Mutations in a minibinder against a Bacillales response regulator

The target is a response regulator from Bacillales, possibly a single domain of the full protein. The site spans several strands and their neighboring loops and is rich in acidic side chains. The binder is a helical protein of 78 residues. All structures and rankings here are computed, and none has been tested by experiment.

Target sequence: MKIHLTINSALEETEIHIHAKEYNEHIEKLMKQLQAVQTTMLDGYLQQEIHLIKITDIYSVYAEGAKVFLQTEEQEFESKRKLYELEAQLAKDFARVSKSTLVNINKISSIQMGKIGATELLLENDVSIHVSRKYLKELKRQLGIGREL

Starting binder sequence: QPPSPERQLRLAILRVGYIKRRLRKELAATSDERLRRVIRAALAILDAIYEMLSRYQEFRWALKQGPEAAYEYAKQFQ

Here is the predicted structure of the unmutated complex.
Amino acid sequence: MKIHLTINSALEETEIHIHAKEYNEHIEKLMKQLQAVQTTMLDGYLQQEIHLIKITDIYSVYAEGAKVFLQTEEQEFESKRKLYELEAQLAKDFARVSKSTLVNINKISSIQMGKIGATELLLENDVSIHVSRKYLKELKRQLGIGREL
Amino acid sequence: QPPSPERQLRLAILRVGYIKRRLRKELAATSDERLRRVIRAALAILDAIYEMLSRYQEFRWALKQGPEAAYEYAKQFQ
């Protein structure tokens, strides 16, 4: 595959042009990878810095007052997006578990009954998150475990 | 602007948990018995701290649900 890069300061945005003899499995995989890259990062704010955060590194999203936070393995970053906007954008891999919280379903280690009878999710970074009763049925459906009920 | 008490607690839990996981990886990767003993001692301390923080977070959550939930949570320590 030949790759050419041209810098043109007159462009308003970066363009990718693909020239191929035929549409095959290689081109299909490339198109899927390019689409994933366009949606693989979120901007997050910490200490007057803008961080580009891989969606696959996000464990959970919290709304707290007027602010929304992206939680990674060991840090939180403020997002300028609303919880509902992130819910729509991240719908493929994230589930709503309460009015204030989204969880990355790929980071869930286990689901268990908590000490006071509420459902809890344990994430791969050992954080526990409560699931509101209102959202539990849909969460189970997204995880593929609601069929037995 | 300083983070809320809830965010401070979340961050403390995250950071202690991260250090524990890093130390477990080093424990699994080394055969140096002196180093292994030091790592195990550090993990024991961090496990206790993590448990304390996690119990406090759960108690604060229970309080937000109401006094009956907080009471039920507290009973497990009798």
């Amino acid at each position: 595959m030949k790759i050419h890069l041209t810098i043109n300061s007159a462009l308003e945005e970066t363009e990718i042009h693909i020239h191929a003899k035929e549409y095959n499995e290689h081109i299909e995989k490339l198109m899927k990878q390019l689409q994933a890259v366009q949606t693989t990062m979120l901007d997050g704010y910490l200490q007057q810095e803008i961080h580009l955060i891989k969606i696959t590194d996000i464990y959970s999203v919290y709304a707290e007052g007027a602010k929304v936070f992206l939680q990674t393995e060991e840090q939180e970053f403020e997002s300028k997006r609303k919880l509902y906007e992130l819910e729509a954008q991240l719908a493929k891999d994230f589930a709503r578990v309460s009015k204030s919280t989204l969880v990355n379903i790929n980071k869930i280690s286990s689901i268990q009954m908590g000490k006071i009878g509420a459902t809890e999710l344990l994430l791969e970074n050992d954080v526990s998150i409560h699931v509101s009763r209102k959202y539990l049925k849909e969460l189970k459906r997204q995880l593929g475990i609601g069929r037995e009920l | 602007q300083p983070p809320s008490p809830e965010r401070q607690l979340r961050l403390a839990i995250l950071r202690v948990g991260y250090i524990k996981r890093r130390l477990r990886k080093e424990l699994a990767a080394t055969s140096d018995e002196r180093l292994r003993r030091v790592i195990r001692a550090a993990l024991a301390i961090l496990d206790a701290i993590y448990e304390m923080l996690s119990r406090y977070q759960e108690f604060r959550w229970a309080l937000k649900q109401g006094p009956e939930a907080a009471y039920e949570y507290a009973k497990q320590f009798q």

Binder helix 1 lies along the target's surface from Tyr62 to Glu76 and reaches Asp126, while helices 2 and 3 face the region from Lys115 to His130. Each trial mutates the running best, initially the starting design, and is compared with it.

Trial 1 combines Glu6Tyr, Arg21Ile and Trp61His, and ranks far lower. No reliable binding pose is predicted. In helix 1, Arg21 forms salt bridges with the target's Glu73 and Asp126, which isoleucine cannot make. Histidine also offers less surface than Trp61 for packing on Ile116, Ala118 and His130. These losses may outweigh any relief from removing Glu6 beside the target's Glu64.

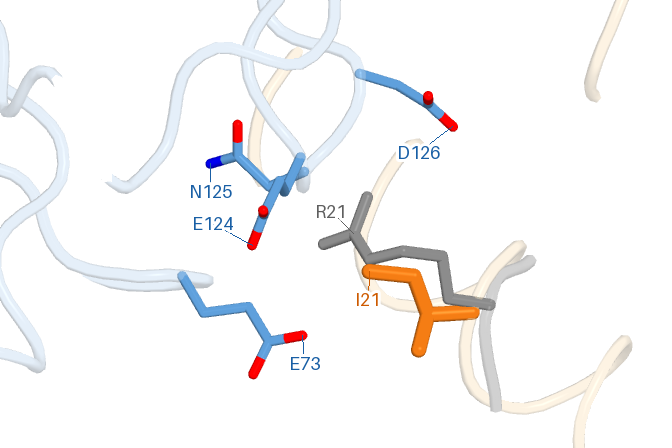
Arg21Ile near Glu73, Asn125 and Asp126, with the old side chain gray, the new one orange and target residues blue. These views use one predicted model apiece and draw its polar contacts as dashes; the text counts only contacts that most of the models share.

Trial 2, with Leu11Met, Leu14Asp and Glu58Gln, falls far below the running best. The binder cannot be placed with confidence. Both leucines rest against the target's Gln75, and Leu14 also meets Gln71 and Glu74. Aspartate there would bring negative charge to an acidic loop, a plausible cause that is not tested alone.

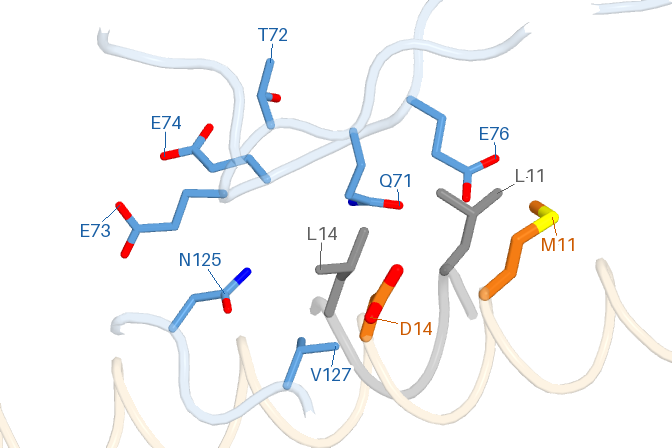
Leu14Asp and Leu11Met near target Gln71, Glu74 and Glu76.

Arg7Met and Glu58Leu, in trial 3, rank far lower. The pose is again uncertain. Arg7 lies on the target's Phe69 and pairs with Glu76, while Glu58 in helix 2 hydrogen bonds to His130. Hydrophobic replacements can supply neither polar interaction.

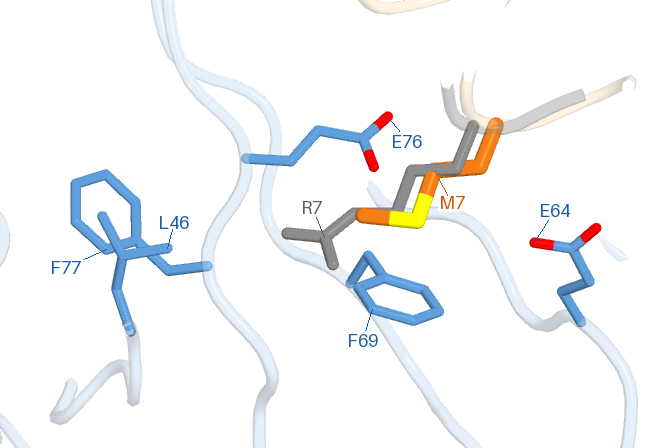
Arg7Met near target Glu64, Phe69 and Glu76.

Trial 4 introduces Glu33Pro and Trp61Arg, and the design ranks lower. Position 33 makes no lasting target contact in either form. Arg61 only grazes His130, giving up the tryptophan's packing on Ile116 and Ala118, and binder Tyr73 loses Ile116 too. This patch seems to suit a broad ring, although proline could also disturb helix 2.

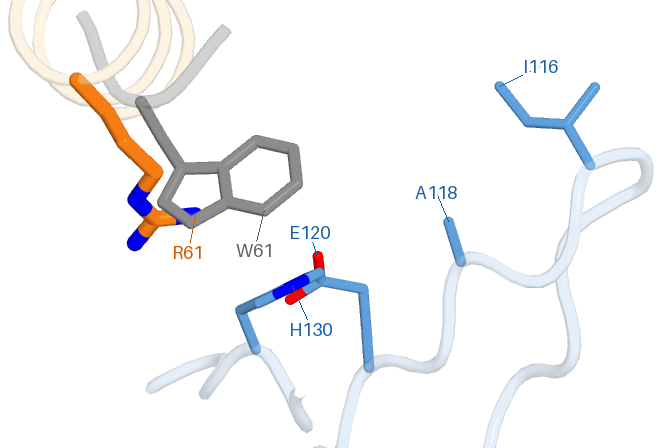
Trp61Arg near target Ile116, Ala118, Glu120 and His130.

In trial 5, Arg7Tyr, Leu11His and Leu14Gln place the design far lower. No dependable pose emerges. Tyrosine cannot replace the salt bridge from Arg7 to the target's Glu76, and both packing leucines become polar, so helix 1 probably loses support at several points.

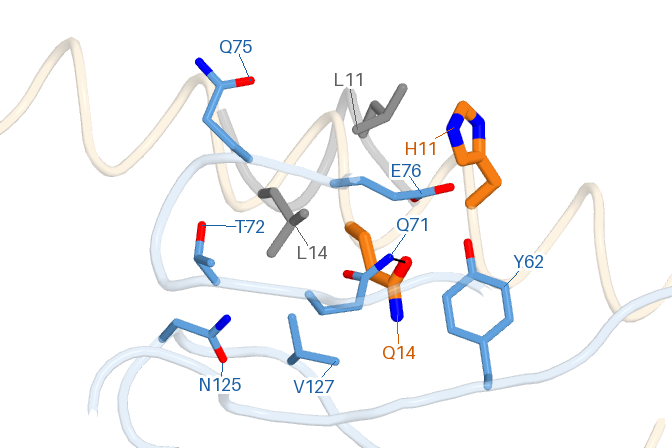
Leu14Gln and Leu11His near target Gln71, Gln75 and Glu76.

Trial 6 makes Leu14Phe, Tyr18Trp and Gln76Phe, and ranks lower. Its placement is unresolved. Larger rings may fit poorly where Leu14 and Tyr18 meet the loop bearing the target's Glu73 and Glu74. The mutation in helix 3 also replaces the glutamine that rests on Lys115.

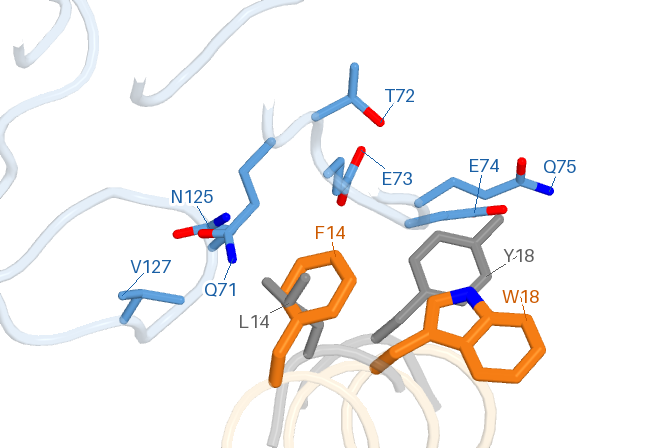
Leu14Phe and Tyr18Trp near target Gln71, Glu73 and Glu74.

Trial 7 pairs Leu14Lys with Glu58Trp and ranks far lower. The prediction gives no trustworthy pose. Lysine might seem suited to the target's nearby glutamates, but it lacks leucine's branched hydrophobic end. Tryptophan, meanwhile, puts a bulky ring where a carboxylate bonds to His130.

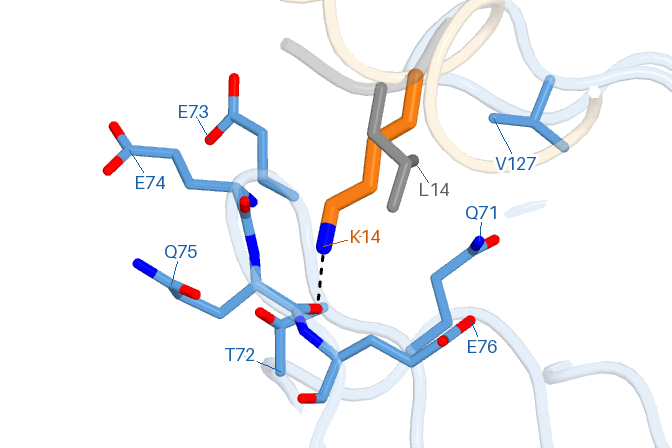
Leu14Lys near target Gln71, Glu74 and Gln75.

With Ser54Met and Glu58Asp, trial 8 ranks higher and becomes the running best. In helix 2, Met54 packs on the target's Ser128, where serine has no stable contact. Asp58 keeps the hydrogen bond to His130, though it remains near the like-charged Glu120. Elsewhere, binder Ile13 and Leu14 gain contact with Val127, and Leu14 with Asn125, while Glu6 eases away from Glu64 and Arg15 loses its hydrogen bond to Gln75. The added packing may explain the gain, but neither mutation can be credited alone.

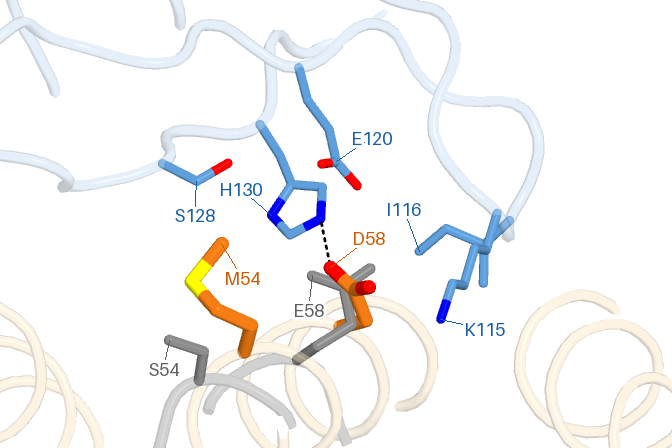
Glu58Asp and Ser54Met near target Glu120, Ser128 and His130.

Trial 9 adds Leu14Gln, Arg15Tyr and Tyr50Asn to this design, which then ranks far lower. The pose becomes unreliable. Arg15 has only a slight contact to lose, but Leu14 now spans the target's Gln71 to Gln75 stretch and Val127. Tyr50 in helix 2 packs on Asp126 and hydrogen bonds to its backbone, which the shorter asparagine is unlikely to reach.

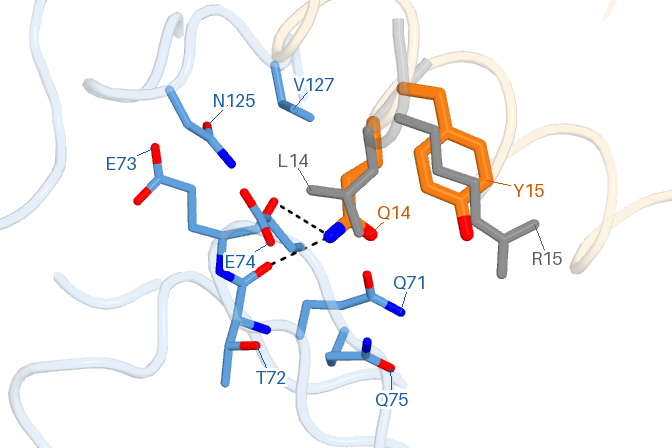
Leu14Gln and Arg15Tyr near target Glu74, Gln75 and Val127.

Asp58Glu and Trp61Arg make up trial 10, which ranks far lower. Arg61 gains a salt bridge to the target's Glu120 and a hydrogen bond to the Ser128 backbone, but leaves Ile116 and Ala118. Glu58 makes no lasting contact, binder Gln57 loses its own bond to the Ser128 backbone, and Tyr73 leaves Ile116. The new charge pair appears not to offset these losses.

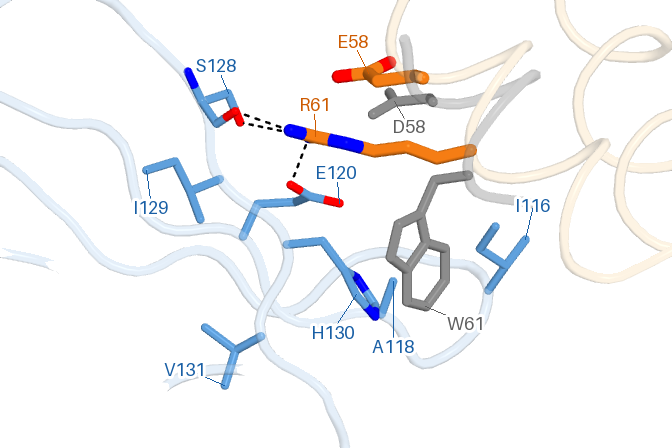
Trp61Arg and Asp58Glu near target Glu120, Ser128 and His130.

Trial 11 tries Trp61Arg with Gln76Arg and ranks lower. Arg61 again trades the ring's packing for bonds to the target's Glu120 and Ser128, while binder Gln57 and Asp58 lose their hydrogen bonds. Arg76 gives up the contact with Lys115, perhaps through charge repulsion.

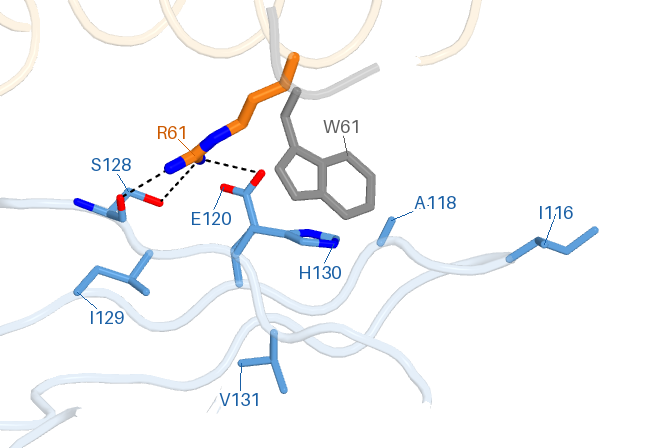
Trp61Arg near target Ile116, Glu120, Ser128 and His130.

Trial 12 brings together Asp58Glu, Trp61Arg and Gln76Arg, and lands far below the running best. Arg61 holds only the salt bridge to the target's Glu120, Glu58 and Arg76 make no stable contact, and Gln57 again loses Ser128. The design differs from that of trial 11 only at position 58, suggesting that aspartate is preferable there, at least alongside these arginines.

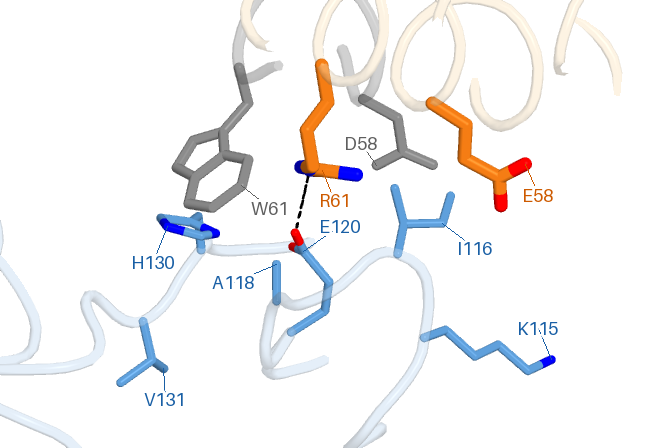
Trp61Arg and Asp58Glu near target Ile116, Glu120 and His130.

In trial 13, Glu6Lys, Arg15Tyr and Trp61Tyr rank higher, and all are carried forward. Tyr61 preserves the packing on the target's Ile116, Ala118 and His130. Lys6 only brushes Glu64 and Ser100, and Tyr15 is similarly marginal at Glu74 and Gln75. Positive charge at position 6 may suit the acidic surroundings, but the contacts change too little to explain the gain.

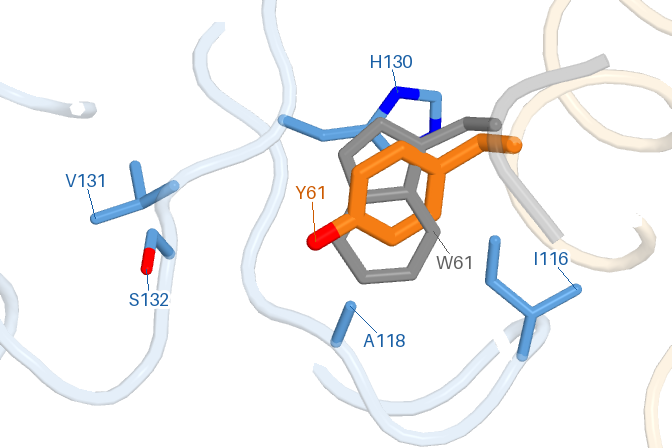
Trp61Tyr near target Ile116, Ala118 and His130.

Trial 14, with Tyr18Leu and Ala62Leu, ranks far lower than the new running best. Leu18 keeps the target's Glu74 but loses Glu73, and binder Leu14 loses Asn125. Leu62 in helix 2 packs on Ile116 just as alanine does, gaining no new partner. Reduced coverage of the acidic loop or crowding at Ile116 could be responsible.

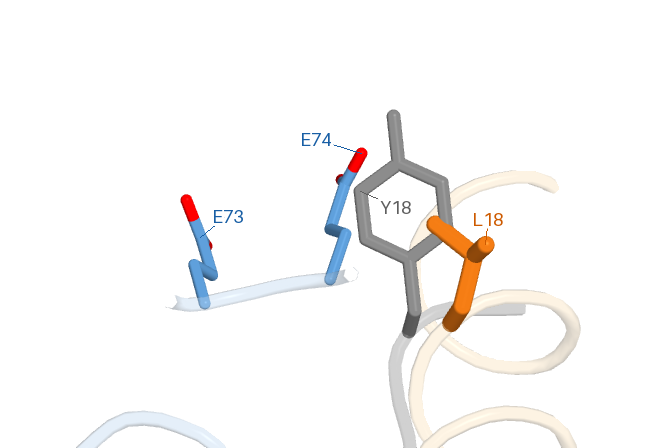
Tyr18Leu near target Glu73 and Glu74.

Arg7Lys, Arg10Gln and Tyr50Arg leave trial 15 ranked far lower. No convincing pose is found. Arg10 packs on the target's Tyr62 and forms salt bridges with Glu64 and Glu76, which neutral glutamine cannot do. Lys7 keeps its charge but lacks arginine's flat end for lying on Phe69, and Arg50 removes the ring that rests on Asp126.

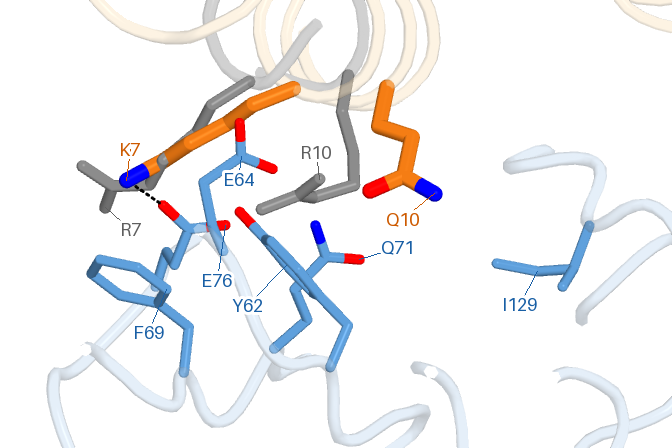
Arg10Gln and Arg7Lys near target Tyr62, Glu64, Phe69 and Glu76.

Trial 16 makes Leu14Ile and Gly17Pro, and ranks far lower. The binder's position is again in doubt. Gly17 only skims the target's Asp126, but a proline within helix 1 is likely to distort it. Isoleucine branches closer to the backbone than leucine and may fit less well between Gln71 and Val127.

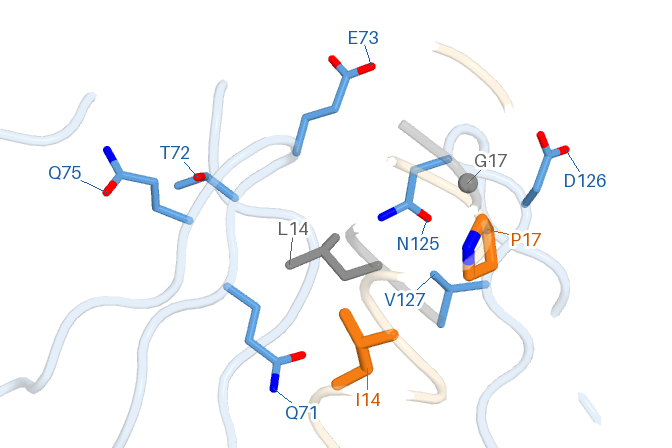
Leu14Ile and Gly17Pro near target Gln71, Asp126 and Val127.

The best design overall comes from trial 13 and carries Glu6Lys, Arg15Tyr, Ser54Met, Glu58Asp and Trp61Tyr. It ranks far higher than the start, and its interface is predicted with confidence.

Final binder sequence: QPPSPKRQLRLAILYVGYIKRRLRKELAATSDERLRRVIRAALAILDAIYEMLMRYQDFRYALKQGPEAAYEYAKQFQ

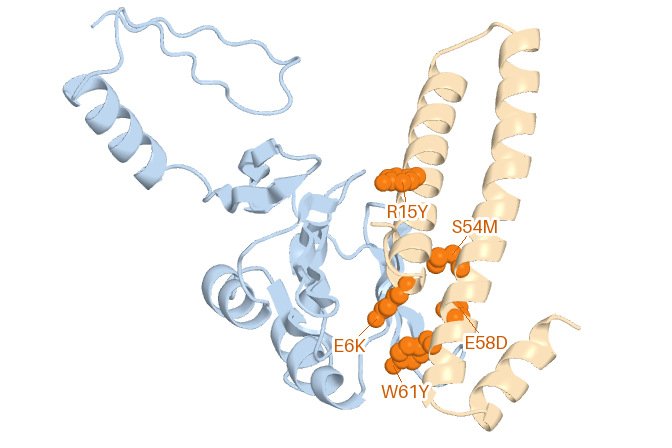
The final complex, with the target pale blue, the binder pale orange and side chains that differ from the start as orange spheres.

For this target, the predictions favor a helix 1 that matches the acidic surface with arginines: Arg7 and Arg10 at the target's Glu76 and Glu64, and Arg21 at Glu73 and Asp126. Between them, binder Leu11, Ile13 and Leu14 supply hydrophobic packing, and Tyr18 covers the Glu73 and Glu74 loop. In helix 2, they favor Tyr50 and Gln57 for backbone hydrogen bonds, Met54 against Ser128, and a short acid at position 58 for His130. The patch formed by Ile116, Ala118 and His130 suits a large aromatic ring at binder position 61, with Ala62 and Tyr73 also on Ile116 and a neutral Gln76 beside Lys115.

The predictions disfavor replacing Leu14, removing the interface arginines, placing proline within a helix, or trading the ring at position 61 for a salt bridge. Because every trial changes several residues together, these single-position preferences remain inferences.